# Fitting a minibinder to ribosomal RNA large subunit methyltransferase H

An exposed β-strand offers backbone hydrogen bonds, but water already satisfies them, and any partner must also accommodate the surrounding side chains. This was the problem posed by ribosomal RNA large subunit methyltransferase H, where the strand lay among helices on a surface mixing charged and nonpolar groups.

Target sequence: MLKINIITVGKVKEQYINDGIKEFSKRLSKYVSLKIVELAEEADNATSVDIESNRILAYLEKTKGYTILLDLKGKELDSVELSNKISKLTINYSEISFLIGGSKGINNMVREKCDYSLCFSKFTFPHQLFRLILLEQIYRSICIINNIKYHK

Starting binder sequence: MKFEKERILSDGSRISIELSVDDDNNVTATLRIRRVGSPADSVRVTGFPKNPEELEELFDELLVILSPEDDEPIKLVEEAKRVASLLVADNQ

The two are predicted to dock like this:
Amino acid sequence: MLKINIITVGKVKEQYINDGIKEFSKRLSKYVSLKIVELAEEADNATSVDIESNRILAYLEKTKGYTILLDLKGKELDSVELSNKISKLTINYSEISFLIGGSKGINNMVREKCDYSLCFSKFTFPHQLFRLILLEQIYRSICIINNIKYHK
Amino acid sequence: MKFEKERILSDGSRISIELSVDDDNNVTATLRIRRVGSPADSVRVTGFPKNPEELEELFDELLVILSPEDDEPIKLVEEAKRVASLLVADNQ
Repeated sequence: MLKINIITVGKVKEQYINDGIKEFSKRLSKYVSLKIVELAEEADNATSVDIESNRILAYLEKTKGYTILLDLKGKELDSVELSNKISKLTINYSEISFLIGGSKGINNMVREKCDYSLCFSKFTFPHQLFRLILLEQIYRSICIINNIKYHK
Repeated sequence: MKFEKERILSDGSRISIELSVDDDNNVTATLRIRRVGSPADSVRVTGFPKNPEELEELFDELLVILSPEDDEPIKLVEEAKRVASLLVADNQ
């Protein structure tokens, strides 16, 4: 069974976002082995990005499979294209990780460690809402791959 | 239904496992590690195991993150496994 890891920095504070995350996590867990990792967030200061990035790097050293960074500088894909990428990755990988950095971003060492950079949109989203959007799009991709009525 | 247990490591750090089951028998497992004196080592891992193998893989995450010099993580994992066998059996 495909393993999907969602690696994030910081907590989701808004209840409606947590409720949405729970719903899509429940749906996803029927088709994949889902894990959500929340790494500690730093207070805003000159070293916060590097400290948070080092936590990410330390965790990624323990992670197997293919790692996709969510990054505004990444390749834009639509939902069908993302589903095709996931489908093709499952030929050679049993584990796919999606990384969302902290609200201040990540450093270049994290970017270089990841196998692919994905941009959902040039729009800026609240960091907490983006986590929900990612889960929904992964679920949509699974539905497209398995011919489950959801997309459209 | 809910199982929650916390243990304190020899250095004062805290680890915990929470297992919960919803009305549809879906299991949610949450692991927490909070290191003394550093939020840098604080990690929360949430999984949605459907069978004992997935649950064991999730618990192994806790053991990999932690120092092997302390038996408390092993004790916590073994206690959680005993409870979890009752919780995930219906999801197989």

All complexes were modeled, and every binding outcome was a prediction drawn from them rather than a measurement.

The binder's fourth strand initially paired with target Ile36, Glu38 and Ala40, while its first helix and nearby loops touched the flanking surfaces. Each design was made from, and compared with, the best so far, called the reference.

## Ala40Trp and Lys50Leu

Both mutations lay in binder loops. The Ala40 backbone had hydrogen-bonded to target Arg55, while Lys50 had touched target Met1 and bonded to the backbone of target Ser29 and Val32. As for this pair, the binder ended up with far worse predicted binding. No reliable pose emerged. Added bulk or lost hydrogen bonds could have been responsible.

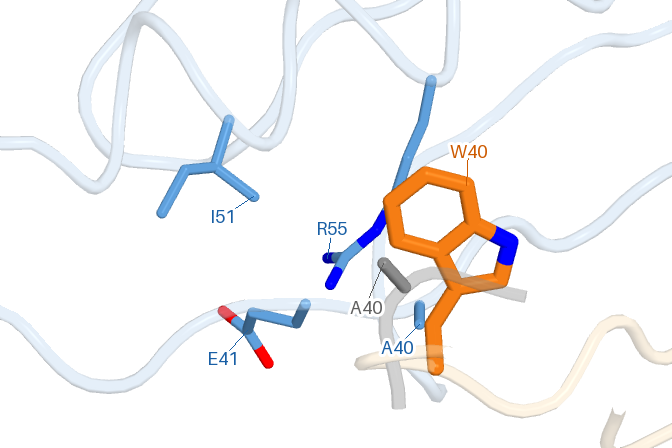
Ala40Trp is overlaid on the earlier pose, with the old side chain gray, the new one orange, and target Ala40, Glu41, Ile51 and Arg55 blue. In every panel, a dashed line is a polar contact in that particular model; the discussion ignores those that don't recur across predictions.

## Thr46Met and Ile65Tyr

Binder Thr46 had paired with the backbone of target Ile36, and Ile65, in the first helix, had grazed target Lys62. Against the reference, predicted binding was far weaker. The binder could not be placed with confidence. Threonine favors strands, so its loss may have loosened the pairing, although neither mutation was tested alone.

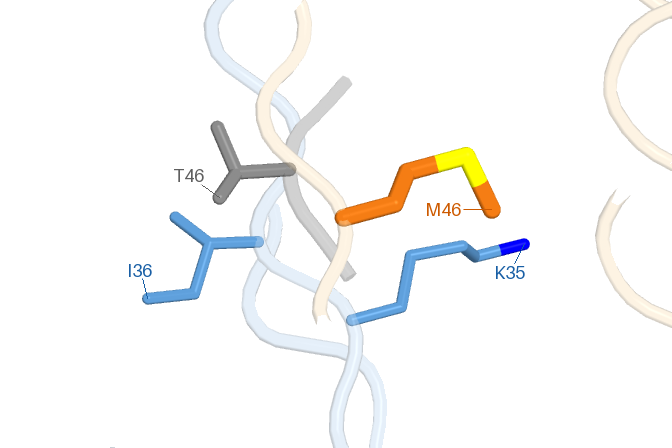
Thr46Met is overlaid on the earlier pose beside target Lys35 and Ile36.

## Pro39Trp and Val64Gln

Binder Pro39, in a loop, had brushed target Ala40, and Val64, in the first helix, had scarcely reached target Lys62. The mutations rendered the modeled binder about as sticky as before. Trp39 found no lasting partner and Gln64 only grazed the same lysine, suggesting that little was at stake in this pose. The starting design remained the reference.

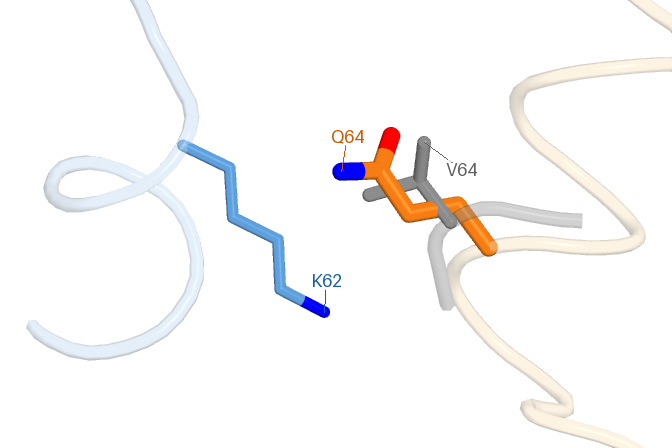
Val64Gln is shown near target Lys62.

## Asn26Glu, Val43Ile and Val88Leu

In the binder's sheet, Asn26 had grazed target Lys26 and Val43 had rested against target Leu39. Val88, in the second helix, had no regular target contact. With these mutations, the binder ended up binding better in the prediction and became the reference.

Binder Glu26 and Asp24 now lay against target Lys26, and Ile43 kept the leucine contact. Charge complementarity or a larger strand-favoring hydrophobe could have helped, but the contributions were not separated.

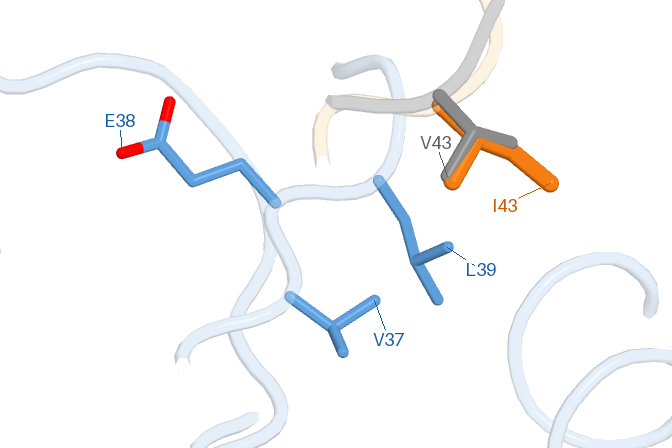
Val43Ile is shown with target Val37, Glu38 and Leu39.

## Val45Asp, Phe48Arg and Glu61Trp

Binder Val45, on the pairing strand, had touched target Lys35 and Val37, and loop residue Phe48 had covered target Ser25, Leu34 and Ile36. Helical Glu61 had formed a salt bridge with target Lys35 and a hydrogen bond with target Tyr59. Relative to the reference, computed binding was far weaker. No dependable pose remained, plausibly because charges replaced nonpolar packing groups while a salt bridge was removed.

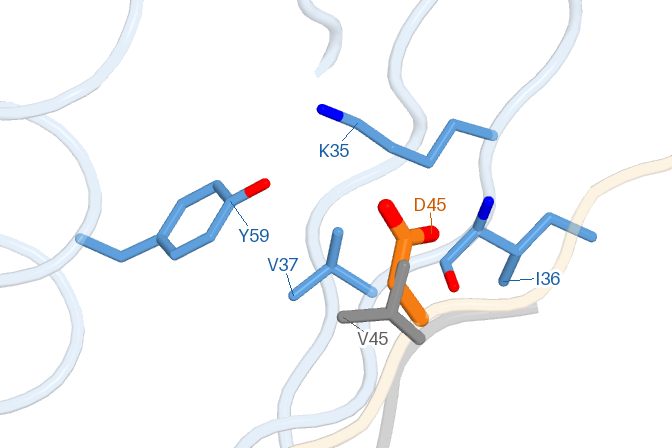
Val45Asp is overlaid on the earlier pose near target Lys35, Ile36, Val37 and Tyr59.

## Leu9Ala and Glu57Tyr

Binder Leu9, in the first strand, had no persistent target contact, whereas Glu57, in the first helix, had formed a salt bridge with target Lys3. The mutations made the binder stickier in the model, and both were carried forward.

Tyr57 lay against target Lys3 and hydrogen-bonded to target Lys35 and Glu95, while binder Glu54 gained a bond to target Ser33. Ala9 stayed out of contact. Tyrosine seemed the likelier contributor, since its ring can cover a lysine's hydrocarbon stem while its hydroxyl meets polar groups, but this design did not isolate it.

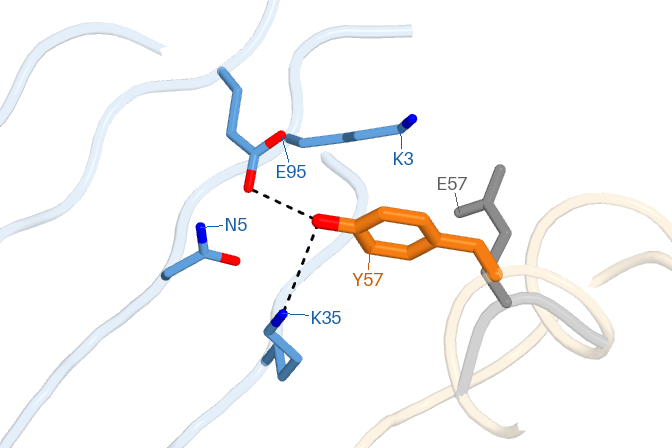
Glu57Tyr is shown among target Lys3, Asn5, Lys35 and Glu95.

## Asp24Ala, Ser42Ala and Lys50Glu

Binder loop residue Asp24 had formed a salt bridge with target Lys26, strand residue Ser42 had paired with target Ala40, and Lys50 had bonded to the backbone of target Ser29. As for this combination, predicted binding ended up worse. Ala24 lost contact, Ala42 kept the backbone pairing, and Glu50 hydrogen-bonded to target Ser29. The missing Asp24 bridge was one possible cause, even though binder Glu26 formed its own to the same lysine.

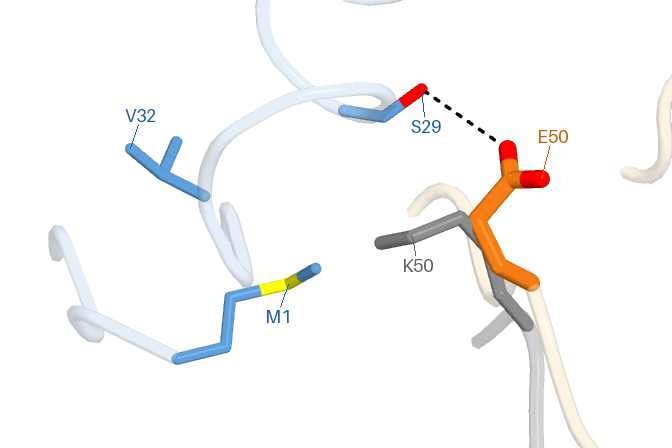
Lys50Glu is shown with target Met1, Ser29 and Val32.

## Ser38Leu

Binder Ser38 sat in a loop without a consistent target partner. Compared with the reference, the leucine design was predicted to bind more strongly, and it took over that role.

Leu38 made no lasting contact either. Elsewhere, binder Asp22 switched its salt bridge from target Lys26 to Lys22, and binder Asp24 now bridged both lysines, while binder Val45 lost contact with target Val37. The effect was presumably indirect, as local contacts did not explain it.

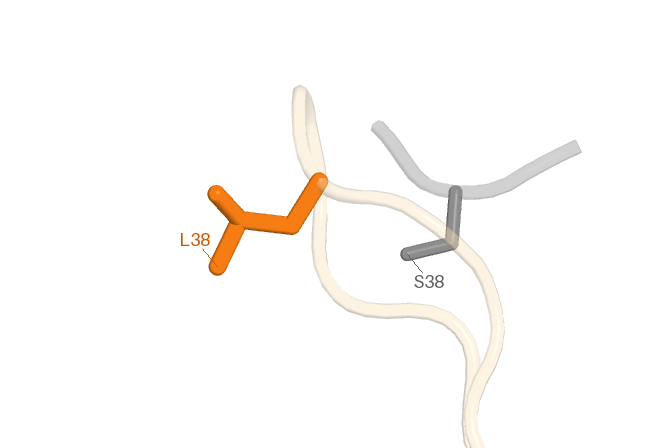
Ser38Leu is shown with the old binder overlaid on the new pose and no target residue close enough to draw.

## Ala40Gly and Tyr57Phe

The backbone of binder Ala40 had bonded to target Arg55. In the current reference, Tyr57 touched target Lys3 and Lys35 and hydrogen-bonded to target Asn5 and Glu95. The mutations left the modeled binder less sticky. Phe57 still touched both lysines but lacked tyrosine's bonds to Asn5 and Glu95, and Gly40 lost contact. The missing hydroxyl or a more flexible loop could have explained the decline.

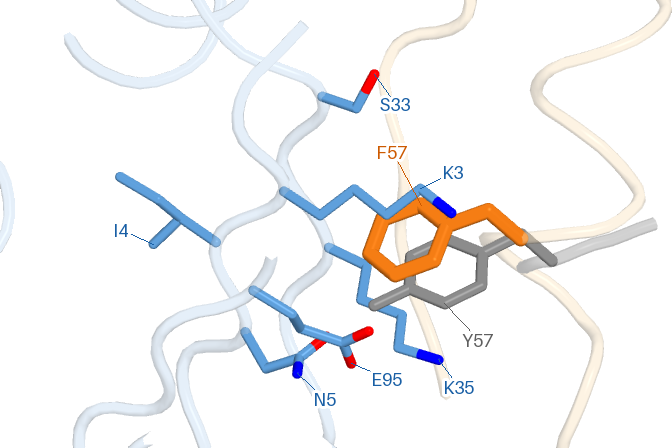
Tyr57Phe is shown with target Lys3, Asn5, Ser33, Lys35 and Glu95.

## Asp41Asn and Leu58Arg

Binder Asp41, on the pairing strand, had formed a salt bridge with target Arg55, and helical Leu58 had leaned on target Lys35. With this pair, the binder ended up with far worse computed binding. Asn41 traded the salt bridge for a hydrogen bond, while Arg58 bonded to target Ser33 and stayed against the lysine. Removing an attraction and placing a cation beside lysine could both have been costly.

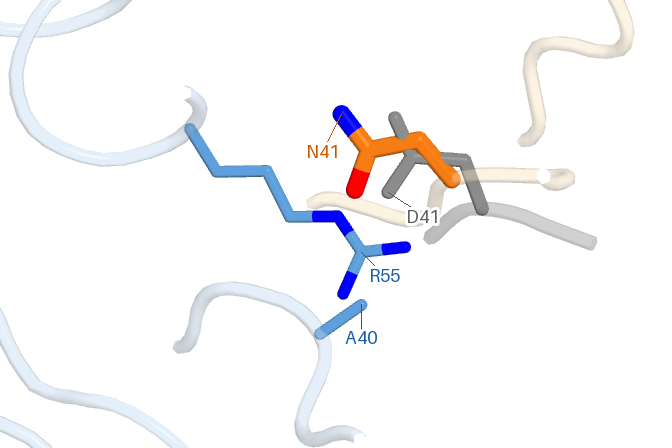
Asp41Asn is shown with target Ala40 and Arg55.

## Glu26Asn, Lys50Leu and Tyr57Glu

Binder Glu26 had touched target Lys22, Lys50 had bonded to the backbone of target Ser29 and Val32, and Tyr57 had engaged target Lys3, Asn5, Lys35 and Glu95. Against the reference, expected binding was far weaker. Asn26 and Glu57 held no stable contacts, and Leu50 merely brushed target Lys35. Losing anchors on both flanks of the strand probably compounded the damage.

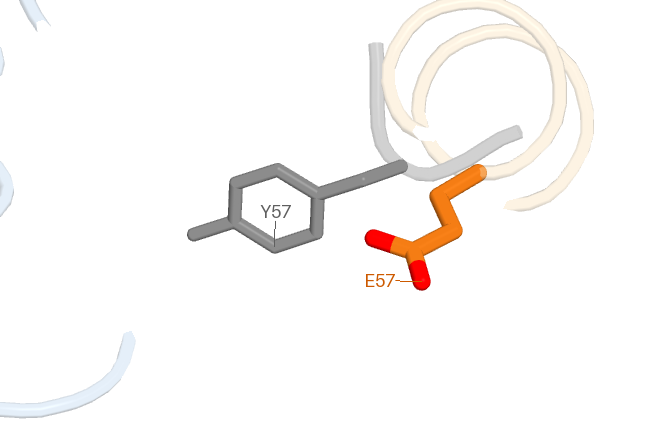
Tyr57Glu is shown with the old binder overlaid on the new pose, without target residues.

## Asp24Glu, Arg32Met and Arg44Glu

Binder Asp24 had bridged target Lys22 and Lys26, while Arg32, in the third strand, had no regular partner. Arg44, on the pairing strand, had formed a salt bridge with target Glu38 near the like charge of target Lys11. The mutations rendered the binder less sticky in the prediction.

Glu24 bridged only target Lys26, and Met32 grazed target Lys11. Glu44 gained a salt bridge to that residue but sat near target Glu38, apparently exchanging one repulsion for another.

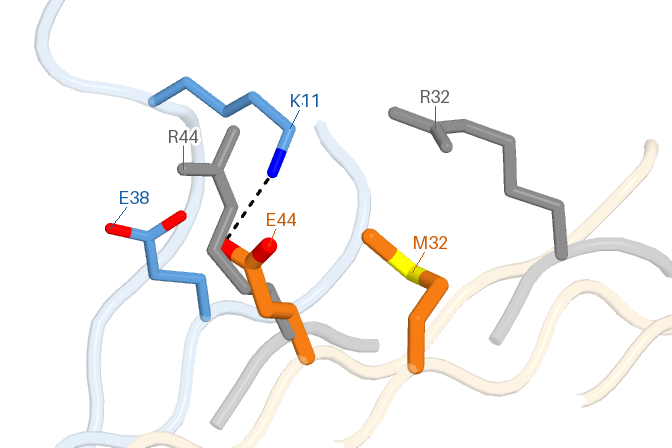
Arg44Glu and Arg32Met are shown with target Lys11 and Glu38.

## Val64Gln

In this reference, binder Val64 nestled against target Ala58, Tyr59 and Lys62. As for glutamine here, the binder ended up with worse predicted binding. Gln64 only skimmed target Lys62. The same mutation had been tolerated alongside Pro39Trp, probably because valine then had little packing to lose.

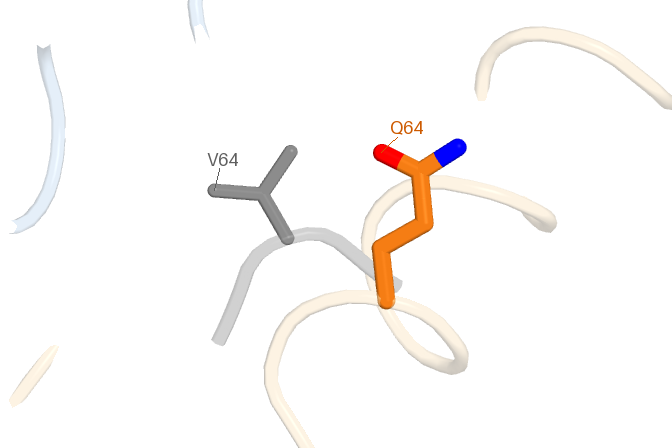
Val64Gln is shown with the old binder overlaid on the new pose, without target residues.

## Ser42Tyr, Gly47Asp and Val64Tyr

On the binder's pairing strand, Ser42 had bonded to target Ala40 and Gly47 had grazed target Leu34. Val64 had touched target Ala58, Tyr59 and Lys62. Relative to the reference, modeled binding was far weaker.

Tyr42 added contacts along target Glu38 to Ala40, Asp47 remained marginal, and Tyr64 missed target Ala58. Binder Ala40 also lost its bond to target Arg55. The bulkier residues may have disturbed the fit despite making new contacts.

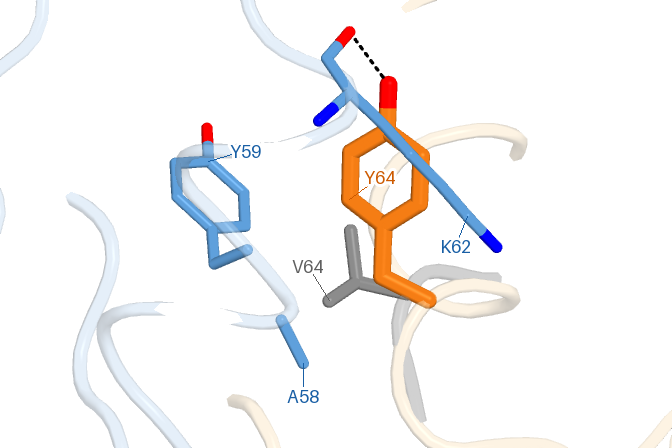
Val64Tyr is shown with target Ala58, Tyr59 and Lys62.

## Ser42Thr and Arg44Glu

Binder Ser42 and Arg44 had paired with the backbone of target Ala40 and Glu38, respectively, with arginine adding its salt bridge. The mutations made the modeled binder less sticky. Backbone pairing survived, but Glu44 again bridged target Lys11 while facing the like charge of target Glu38. Both designs with this reversal declined, suggesting that arginine suited the position better, though the reversal was never tested alone.

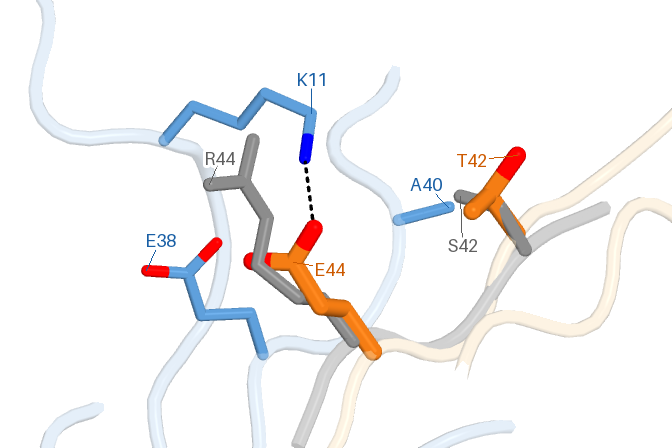
Arg44Glu and Ser42Thr are shown with target Lys11, Glu38 and Ala40.

## Ser42Ala

Binder Ser42 had engaged target Ala40 through its backbone. With alanine there, predicted binding ended up far worse. That bond persisted, but binder Asp24 lost its salt bridge to target Lys22 and its packing against target Lys22 and Lys26. Every design replacing Ser42 fared worse, so serine may have helped position the strand, but local contacts did not explain so large a loss.

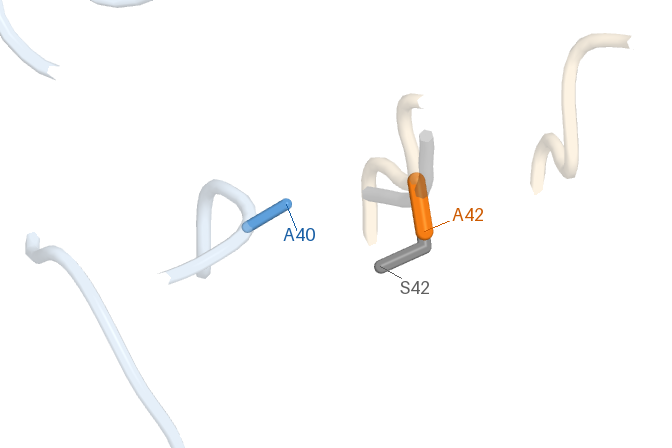
Ser42Ala is shown beside target Ala40.

## Leu9Ala, Asn26Glu, Ser38Leu, Val43Ile, Glu57Tyr and Val88Leu together

The best design overall was the reference established by Ser38Leu. It was predicted to bind far better than the start, with a confidently modeled interface.

Final binder sequence: MKFEKERIASDGSRISIELSVDDDNEVTATLRIRRVGLPADSIRVTGFPKNPEELEYLFDELLVILSPEDDEPIKLVEEAKRVASLLLADNQ

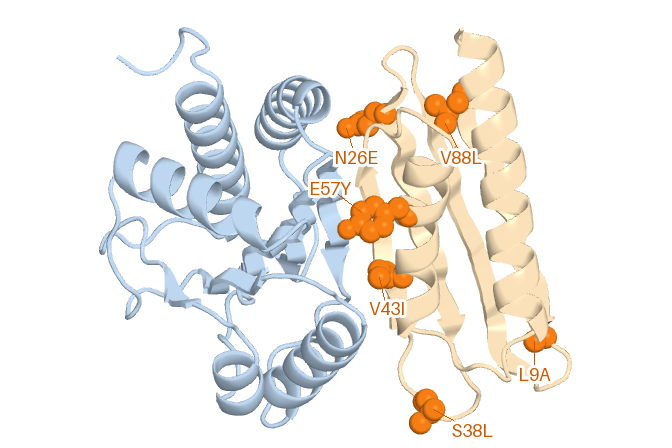
The whole final complex is shown with the target pale blue, the binder pale orange, and side chains differing from the start as orange spheres.

The predictions favored a binder strand paired with the target through positions 42, 44 and 46, retaining serine at 42 and arginine at 44, opposite target Glu38. Nonpolar packing came from binder Ile43, Phe48, Leu58 and a compact Val64. Tyrosine at 57 offered both a ring for the target's lysines and a hydroxyl for their polar neighbors.

Around this center, the favored designs placed acids at binder 22, 24 and 26 near target Lys22 and Lys26, at 41 against target Arg55, and at 61 against target Lys35. Binder Lys50 donated hydrogen bonds to the target backbone.

The predictions disfavored designs that removed these polar partners, put charged or polar groups at nonpolar packing sites, or replaced Ser42, although much of that evidence came from combined mutations.